Student: The target is a putative tail fiber protein from unclassified Caudoviricetes: MSVLLKNNARTTLATAISSVDTLIRVRVGHGDMFPTPTKPEEWFPVTIEDESGNIEVCRASLRNGDAISVQRGAEGSQARAFIAGAAVELRLTAGALADLKGMGGAGKLLLNITDAKLEGQ

The starting nanobody, numbered sequentially along its chain, is: QVQLVESGGGLVQAGGSLRLSCTASGYSIKNFPMAWYRQAPGKERELVAAINLFGGTEYADSVKGRFTISRDNTKNTVSLQMDSLKPEDTAVYYCNAKGYDFTTGEDLEFWGQGTQVTVSS

Folding the sequences together gives this model.
Amino acid sequence: MSVLLKNNARTTLATAISSVDTLIRVRVGHGDMFPTPTKPEEWFPVTIEDESGNIEVCRASLRNGDAISVQRGAEGSQARAFIAGAAVELRLTAGALADLKGMGGAGKLLLNITDAKLEGQ
Amino acid sequence: QVQLVESGGGLVQAGGSLRLSCTASGYSIKNFPMAWYRQAPGKERELVAAINLFGGTEYADSVKGRFTISRDNTKNTVSLQMDSLKPEDTAVYYCNAKGYDFTTGEDLEFWGQGTQVTVSS
């Protein structure tokens, strides 16, 4: 896995989504704030949060303009419905940090002092 | 050229079970969210169950705990197991695929012809 990050990626949902929708649409013209995966192993984290403070973490694998393909309910979060206007942001998540450390998303526990530096590739 | 063909409908007594099957041809369903809808006479078509690319599911409240949606990507089929059937479940059941082509930017939508389910008292 190869996580992509980009500063200041924040916008809102243009359309409501159900708990099973894997296509999200952001405000017109805001998709360019987010990375564009070009290889199957590339991804970026997406956090969706509504005004009530409900939060879901997703994994994005494709983007075409303002349309983003996501795996819902990632990193222990629950997939749920969100209305249009919910916040959509790229936030550095635990899964993104683990991927940068070179754990490859396998979830291995490396038990010595230097393991965190080896995982931080 | 995409076709969705439903089967498994019929007449069943209340409390009985049926298994609907939907087979796709001309396209692989592994990249599509799939759903079952139903329409009773004089009513609007309503979502019964949906399943996304990753196995996430959603059910109408009226069928939760009684119906189970599943997919088999190797057989290119989606199924709806319907248990504890009630007369209120009487309807034409439709298989549905709605997706988005991230290469072309095109929305895709396919429907089956429907299969009748009749639940007698």
């Amino acid at each position: 896995m190869s996580v992509l990050l980009k500063n200041n990626a924040r916008t809102t949902l243009a359309t409501a989504i159900s708990s099973v929708d894997t296509l999200i649409r952001v405000r017109v013209g805001h998709g360019d704030m987010f990375p564009t995966p070009t290889k199957p192993e590339e991804w970026f984290p997406v956090t969706i949060e509504d005004e009530s403070g409900n939060i879901e973490v997703c994994r994005a694998s494709l983007r075409n303009g303002d349309a983003i393909s996501v795996q819902r309910g990632a990193e222990g979060s629950q997939a749920r419905a969100f209305i249009a206007g919910a916040a959509v942001e790229l936030r550095l998540t635990a899964g993104a940090l683990a991927d940068l450390k070179g754990m490859g998303g396998a979830g291995k526990l490396l038990l010595n002092i230097t393991d965190a530096k080896l995982e931080g590739q | 050229q995409v076709q969705l063909v439903e089967s498994g409908g019929g007449l069943v007594q209340a409390g009985g079970s049926l298994r609907l099957s939907c087979t796709a041809s001309g396209y692989s369903i592994k990249n599509f969210p799939m759903a079952w809808y139903r329409q009773a006479p004089g009513k609007e078509r309503e979502l019964v169950a949906a399943i996304n690319l990753f196995g996430g599911t959603e059910y109408a409240d009226s069928v939760k705990g009684r119906f189970t949606i599943s997919r088999d990507n190797t057989k290119n089929t989606v199924s709806l197991q319907m248990d504890s059937l009630k007369p209120e479940d009487t309807a034409v059941y439709y298989c549905n695929a709605k997706g988005y082509d991230f290469t072309t930017g095109e929305d895709l939508e396919f429907w089956g012809q429907g299969t009748q389910v009749t639940v007698s008292s």

Tutor: Every structure and binding effect here is computed, not measured.

Student: Does changing the binder's tyrosine 100 to threonine improve on the starting template?

Tutor: No, predicted binding declines sharply. Tyr100, in CDR3, lies against the target's strand residues Leu23, Arg25 and Ala67. The variant has no reliable pose, perhaps because threonine is too short to cover that patch.

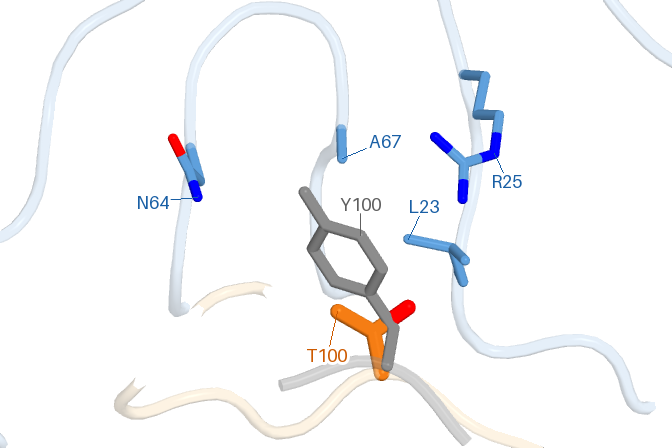
Tyrosine 100 (gray) to threonine (orange), overlaid on the template's pose, with target Leu23, Arg25 and Ala67 (blue). Each close-up shows one of several predicted models, with close polar atoms joined by dashes; only those that persist from model to model count as bonds in the text.

Student: Would you expect tyrosine 100 to phenylalanine to loosen the binder's hold?

Tutor: No, the modelled hold is about the same, so Tyr100 stays. Phenylalanine keeps the target's Leu23 and Ala67 and trades Arg25 for Asn64, suggesting that the ring matters more than the hydroxyl.

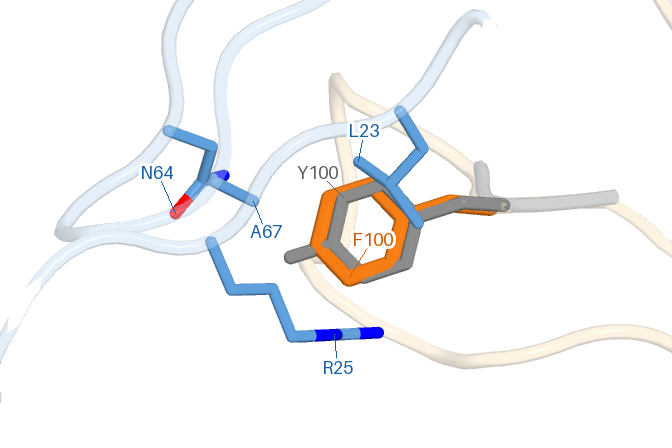
Tyrosine 100 to phenylalanine, with target Leu23, Arg25, Asn64 and Ala67.

Student: Is aspartate 107 to threonine likely to hurt the interaction?

Tutor: Yes, it is predicted to hurt badly. Asp107, in CDR3, forms a salt bridge with the target's Arg25. Neutral threonine cannot supply that charge pair, which may be why no convincing complex emerges.

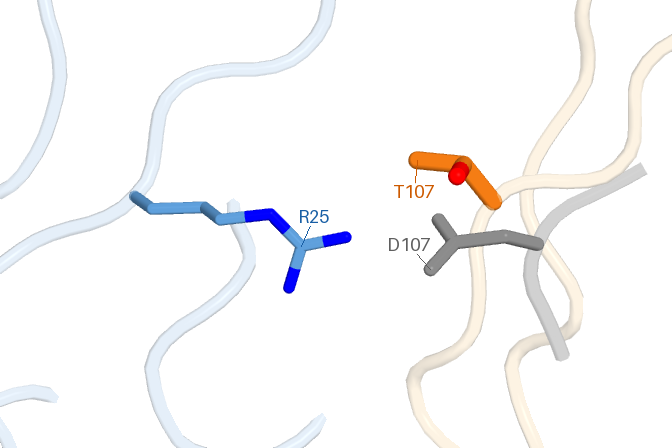
Aspartate 107 to threonine, overlaid on the template's pose, with target Arg25.

Student: How does phenylalanine 54 to tyrosine affect recognition of the target?

Tutor: Predicted recognition improves, and this variant becomes the template. Phe54, in CDR2, rests on the target's Thr22, Val70 and Gln71, while tyrosine keeps only Thr22 and Gln71. The contacts don't explain the gain, though a hydroxyl may suit those polar neighbours.

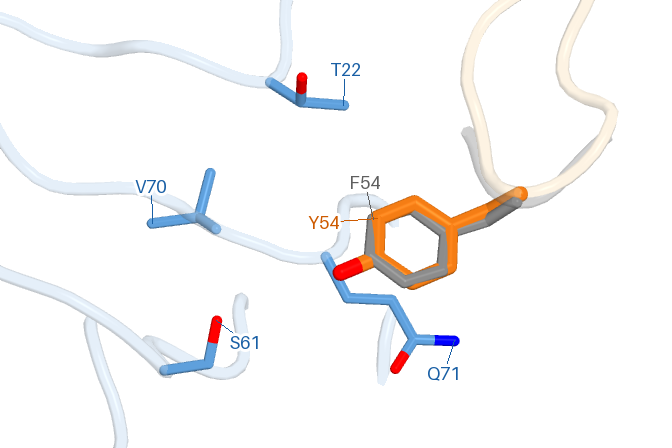
Phenylalanine 54 to tyrosine, with target Thr22, Val70 and Gln71.

Student: Is tyrosine 54 to methionine expected to enhance or reduce affinity?

Tutor: It is expected to reduce it greatly. Without the ring against the target's Thr22 and Gln71, the binder cannot be placed with confidence. A flexible chain seems a poor substitute for a flat, rigid face.

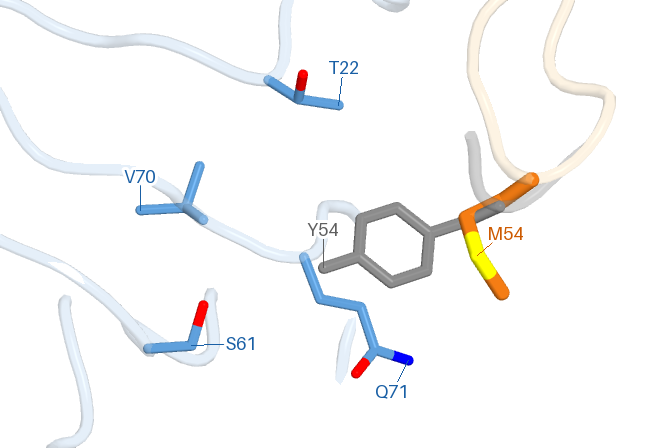
Tyrosine 54 to methionine, with target Thr22, Val70 and Gln71.

Student: Does phenylalanine 102 to histidine do anything to binding at all?

Tutor: Yes, it greatly weakens computed binding. Phe102, in CDR3, nestles among the target's Leu23, Leu62, Arg63, Ala67, Ile68 and Ser69, with a backbone hydrogen bond to Asn64. Histidine keeps that bond and adds one to Ser69, but loses Leu23, Ala67 and Ile68. The extra bond apparently cannot repay the lost hydrophobic packing.

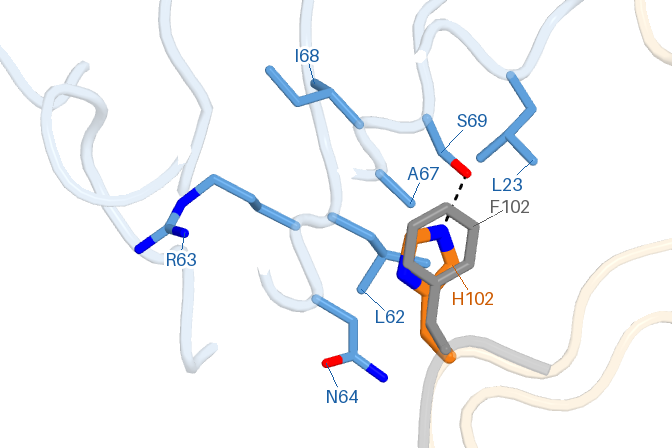
Phenylalanine 102 to histidine, with target Leu23, Asn64, Ala67, Ile68 and Ser69.

Student: Compared with the template, does tyrosine 100 to arginine improve binding?

Tutor: No, predicted binding falls steeply, and no dependable pose remains. The mutation removes the ring covering the target's Leu23 and Ala67, and would probably put a positive charge beside its Arg25.

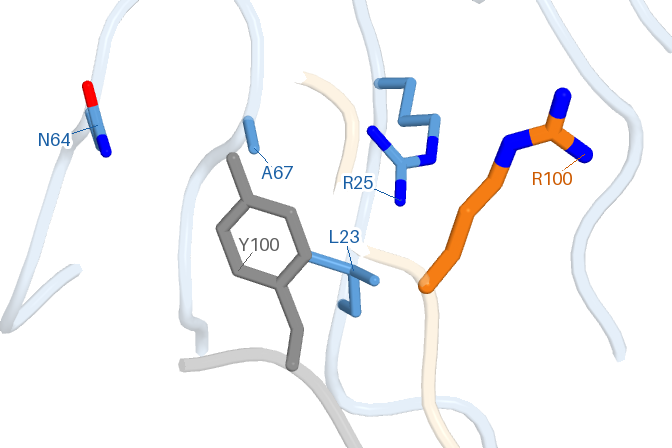
Tyrosine 100 to arginine, overlaid on the template's pose, with target Leu23, Arg25 and Ala67.

Student: Would tyrosine 54 to histidine loosen the hold?

Tutor: Yes, the modelled hold loosens. Histidine still meets the target's Gln71 but loses Thr22, so its smaller ring may be unable to span both.

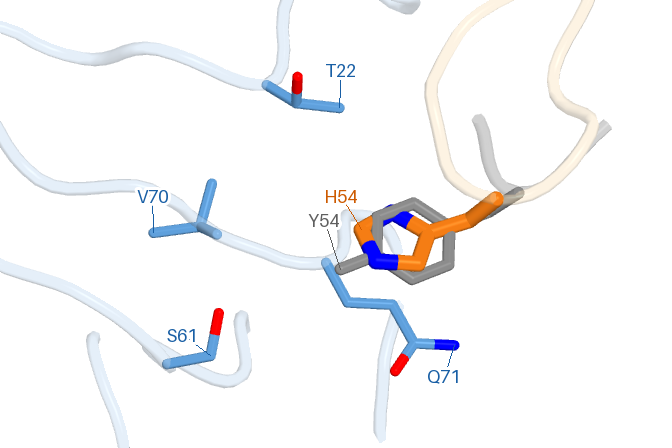
Tyrosine 54 to histidine, with target Thr22 and Gln71.

Student: Is asparagine 52 to methionine likely to harm the interaction?

Tutor: Yes, the predicted harm is large. Asn52, in CDR2, sits against the target's loop residues Val20 and Thr22 and hydrogen-bonds to the Val20 backbone. Methionine leaves the binder's placement uncertain, plausibly because it is longer and cannot donate that bond.

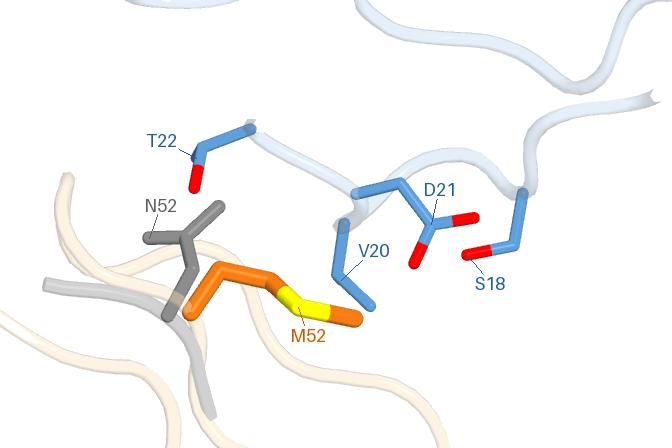
Asparagine 52 to methionine, overlaid on the template's pose, with target Val20 and Thr22.

Student: What does tyrosine 54 to glutamine do to recognition?

Tutor: Computed recognition suffers heavily. Glutamine keeps the target's Gln71 and gains a hydrogen bond to its Arg72 backbone, but both this residue and the binder's Leu53 lose contact with target Thr22. A large ring may help seat this part of CDR2.

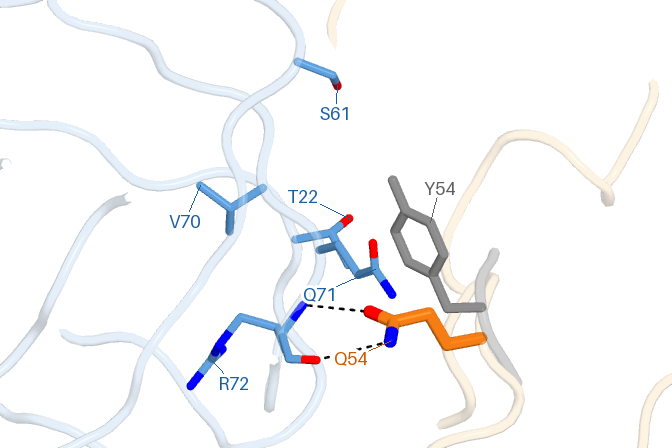
Tyrosine 54 to glutamine, with target Thr22, Gln71 and Arg72.

Student: Should tyrosine 100 to asparagine enhance affinity or reduce it?

Tutor: It is expected to reduce it severely, with no trustworthy pose to inspect. A small polar amide presumably cannot replace a ring over the target's nonpolar Leu23 and Ala67.

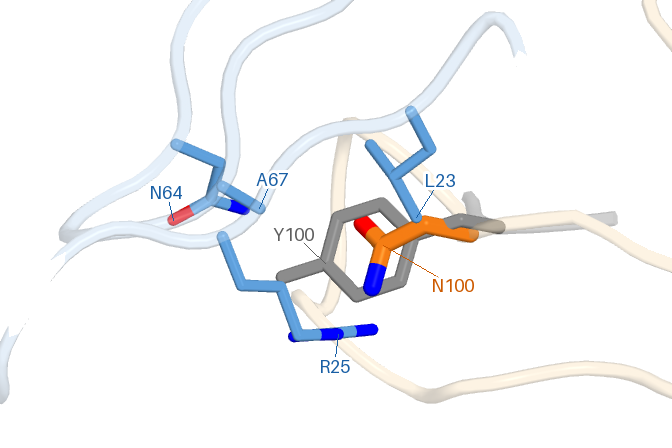
Tyrosine 100 to asparagine, with target Leu23, Arg25 and Ala67.

Student: Does tyrosine 100 to proline change binding at all?

Tutor: Yes, predicted binding is far weaker, and the binder finds no clear position. Proline offers no aromatic face to the target's Leu23 and Ala67, and its constrained backbone may also distort CDR3.

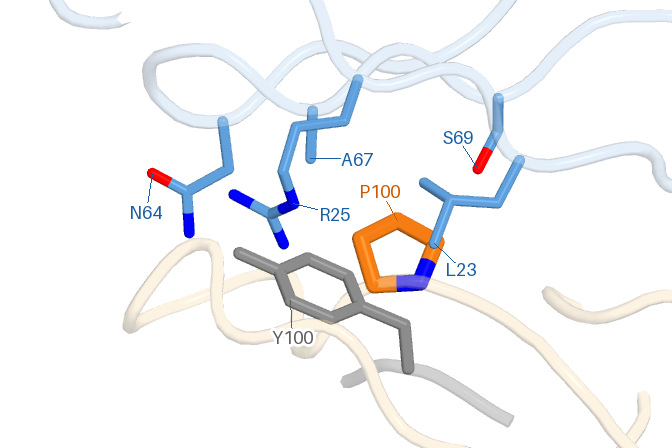
Tyrosine 100 to proline, with target Leu23, Arg25, Ala67 and Ser69.

Student: Does proline 33 to glutamine improve binding over the template?

Tutor: Yes, predicted binding improves, and Gln33 joins Tyr54 in the template. Pro33, in CDR1, has no consistent target contact, whereas glutamine just grazes the target's Val20, Asp21 and Thr22. Meanwhile, the binder's Tyr100 loses its contact with target Arg25. These changes hardly explain the gain, so freeing the backbone from proline may contribute.

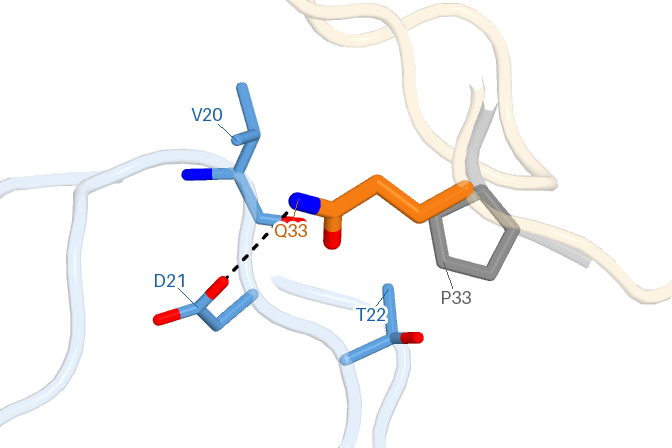
Proline 33 to glutamine, with target Val20, Asp21 and Thr22.

Student: Would you expect glutamine 33 to leucine to loosen the hold?

Tutor: No, the modelled hold is essentially unchanged, and Gln33 stays. Leucine replaces glutamine's glancing contacts with packing against the target's Val20, so the amide appears dispensable.

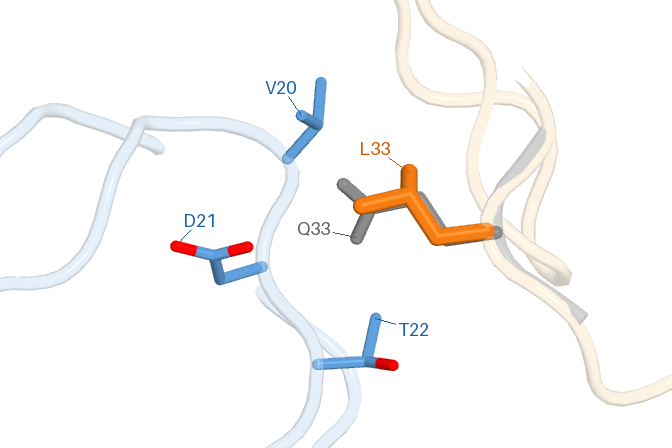
Glutamine 33 to leucine, with target Val20, Asp21 and Thr22.

Student: Is asparagine 52 to aspartate likely to hurt the interaction?

Tutor: Yes, it is predicted to hurt. Aspartate still lies against the target's Val20 and Thr22 but loses the hydrogen bond to the Val20 backbone, probably because it lacks asparagine's donor group. The binder's Gln33 now bonds to that backbone, apparently without making up the loss.

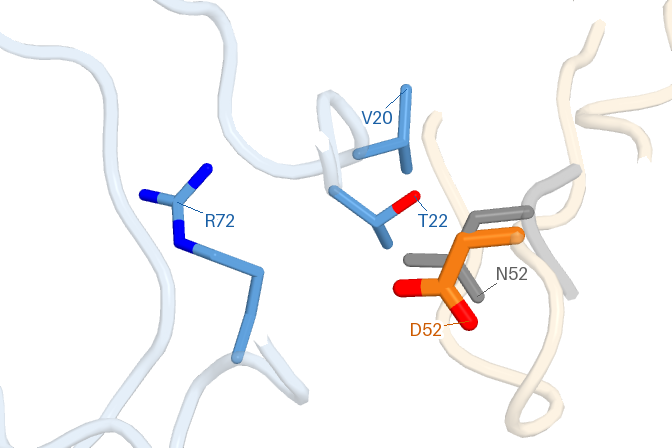
Asparagine 52 to aspartate, with target Val20, Thr22 and Arg72.

Student: How does alanine 50 to isoleucine affect recognition?

Tutor: Predicted recognition suffers. Ala50, in CDR2, only brushes the target's Val20, while isoleucine presses against it. The binder's Tyr54 also reaches target Val70, and the binder's Glu58 gains a hydrogen bond to target Ser19. Added contacts don't explain a decline, though the branched side chain might crowd its neighbours.

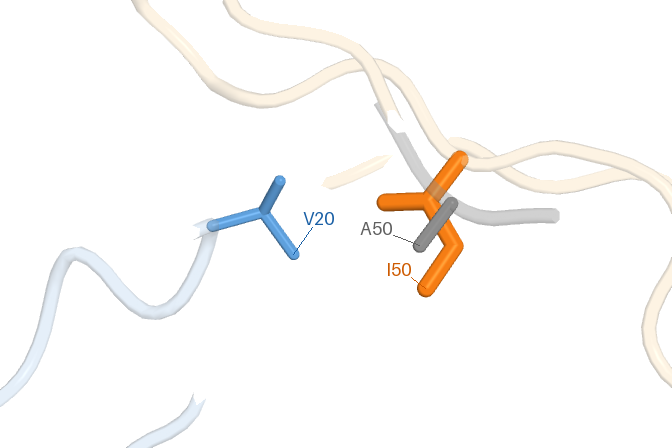
Alanine 50 to isoleucine, with target Val20.

Student: Which design comes out best overall?

Tutor: The one combining phenylalanine 54 to tyrosine with proline 33 to glutamine. It is predicted to do far better than the starting nanobody, with moderate confidence in its interface. Its sequence is: QVQLVESGGGLVQAGGSLRLSCTASGYSIKNFQMAWYRQAPGKERELVAAINLYGGTEYADSVKGRFTISRDNTKNTVSLQMDSLKPEDTAVYYCNAKGYDFTTGEDLEFWGQGTQVTVSS

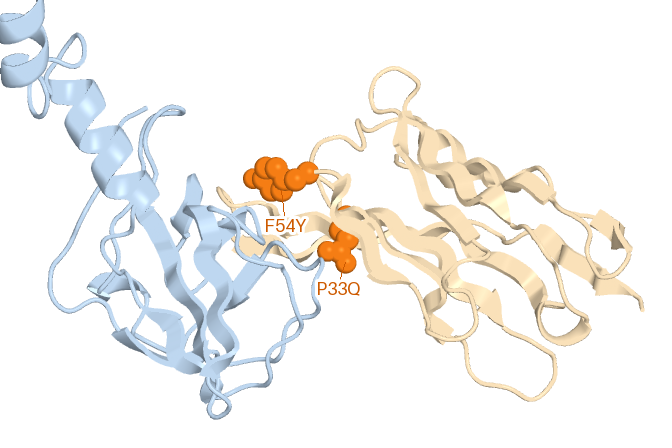
The final complex, with the target pale blue, the binder pale orange, and the binder's Gln33 and Tyr54 as orange spheres.

Student: What does this target want from a binder?

Tutor: Against the target's strands, the predictions favor two aromatic rings and a negative charge from CDR3. That means tyrosine or phenylalanine at 100 over target Leu23 and Ala67, phenylalanine at 102 for broad packing, and aspartate at 107 facing target Arg25.

Around the target's loop, they favor asparagine at binder position 52 to bond with the backbone of target Val20, and tyrosine at 54 to span target Thr22 and Gln71. They also prefer glutamine or leucine over proline at 33, and alanine over isoleucine at 50. The binder's Glu58 contacts target Ser18 and Val20, but no variant tests its importance.

They disfavor giving up the six-membered aromatic rings at 54, 100 or 102, the charge at 107, or the amide at 52. A new hydrogen bond appears to be a poor trade for a well-packed ring on this surface.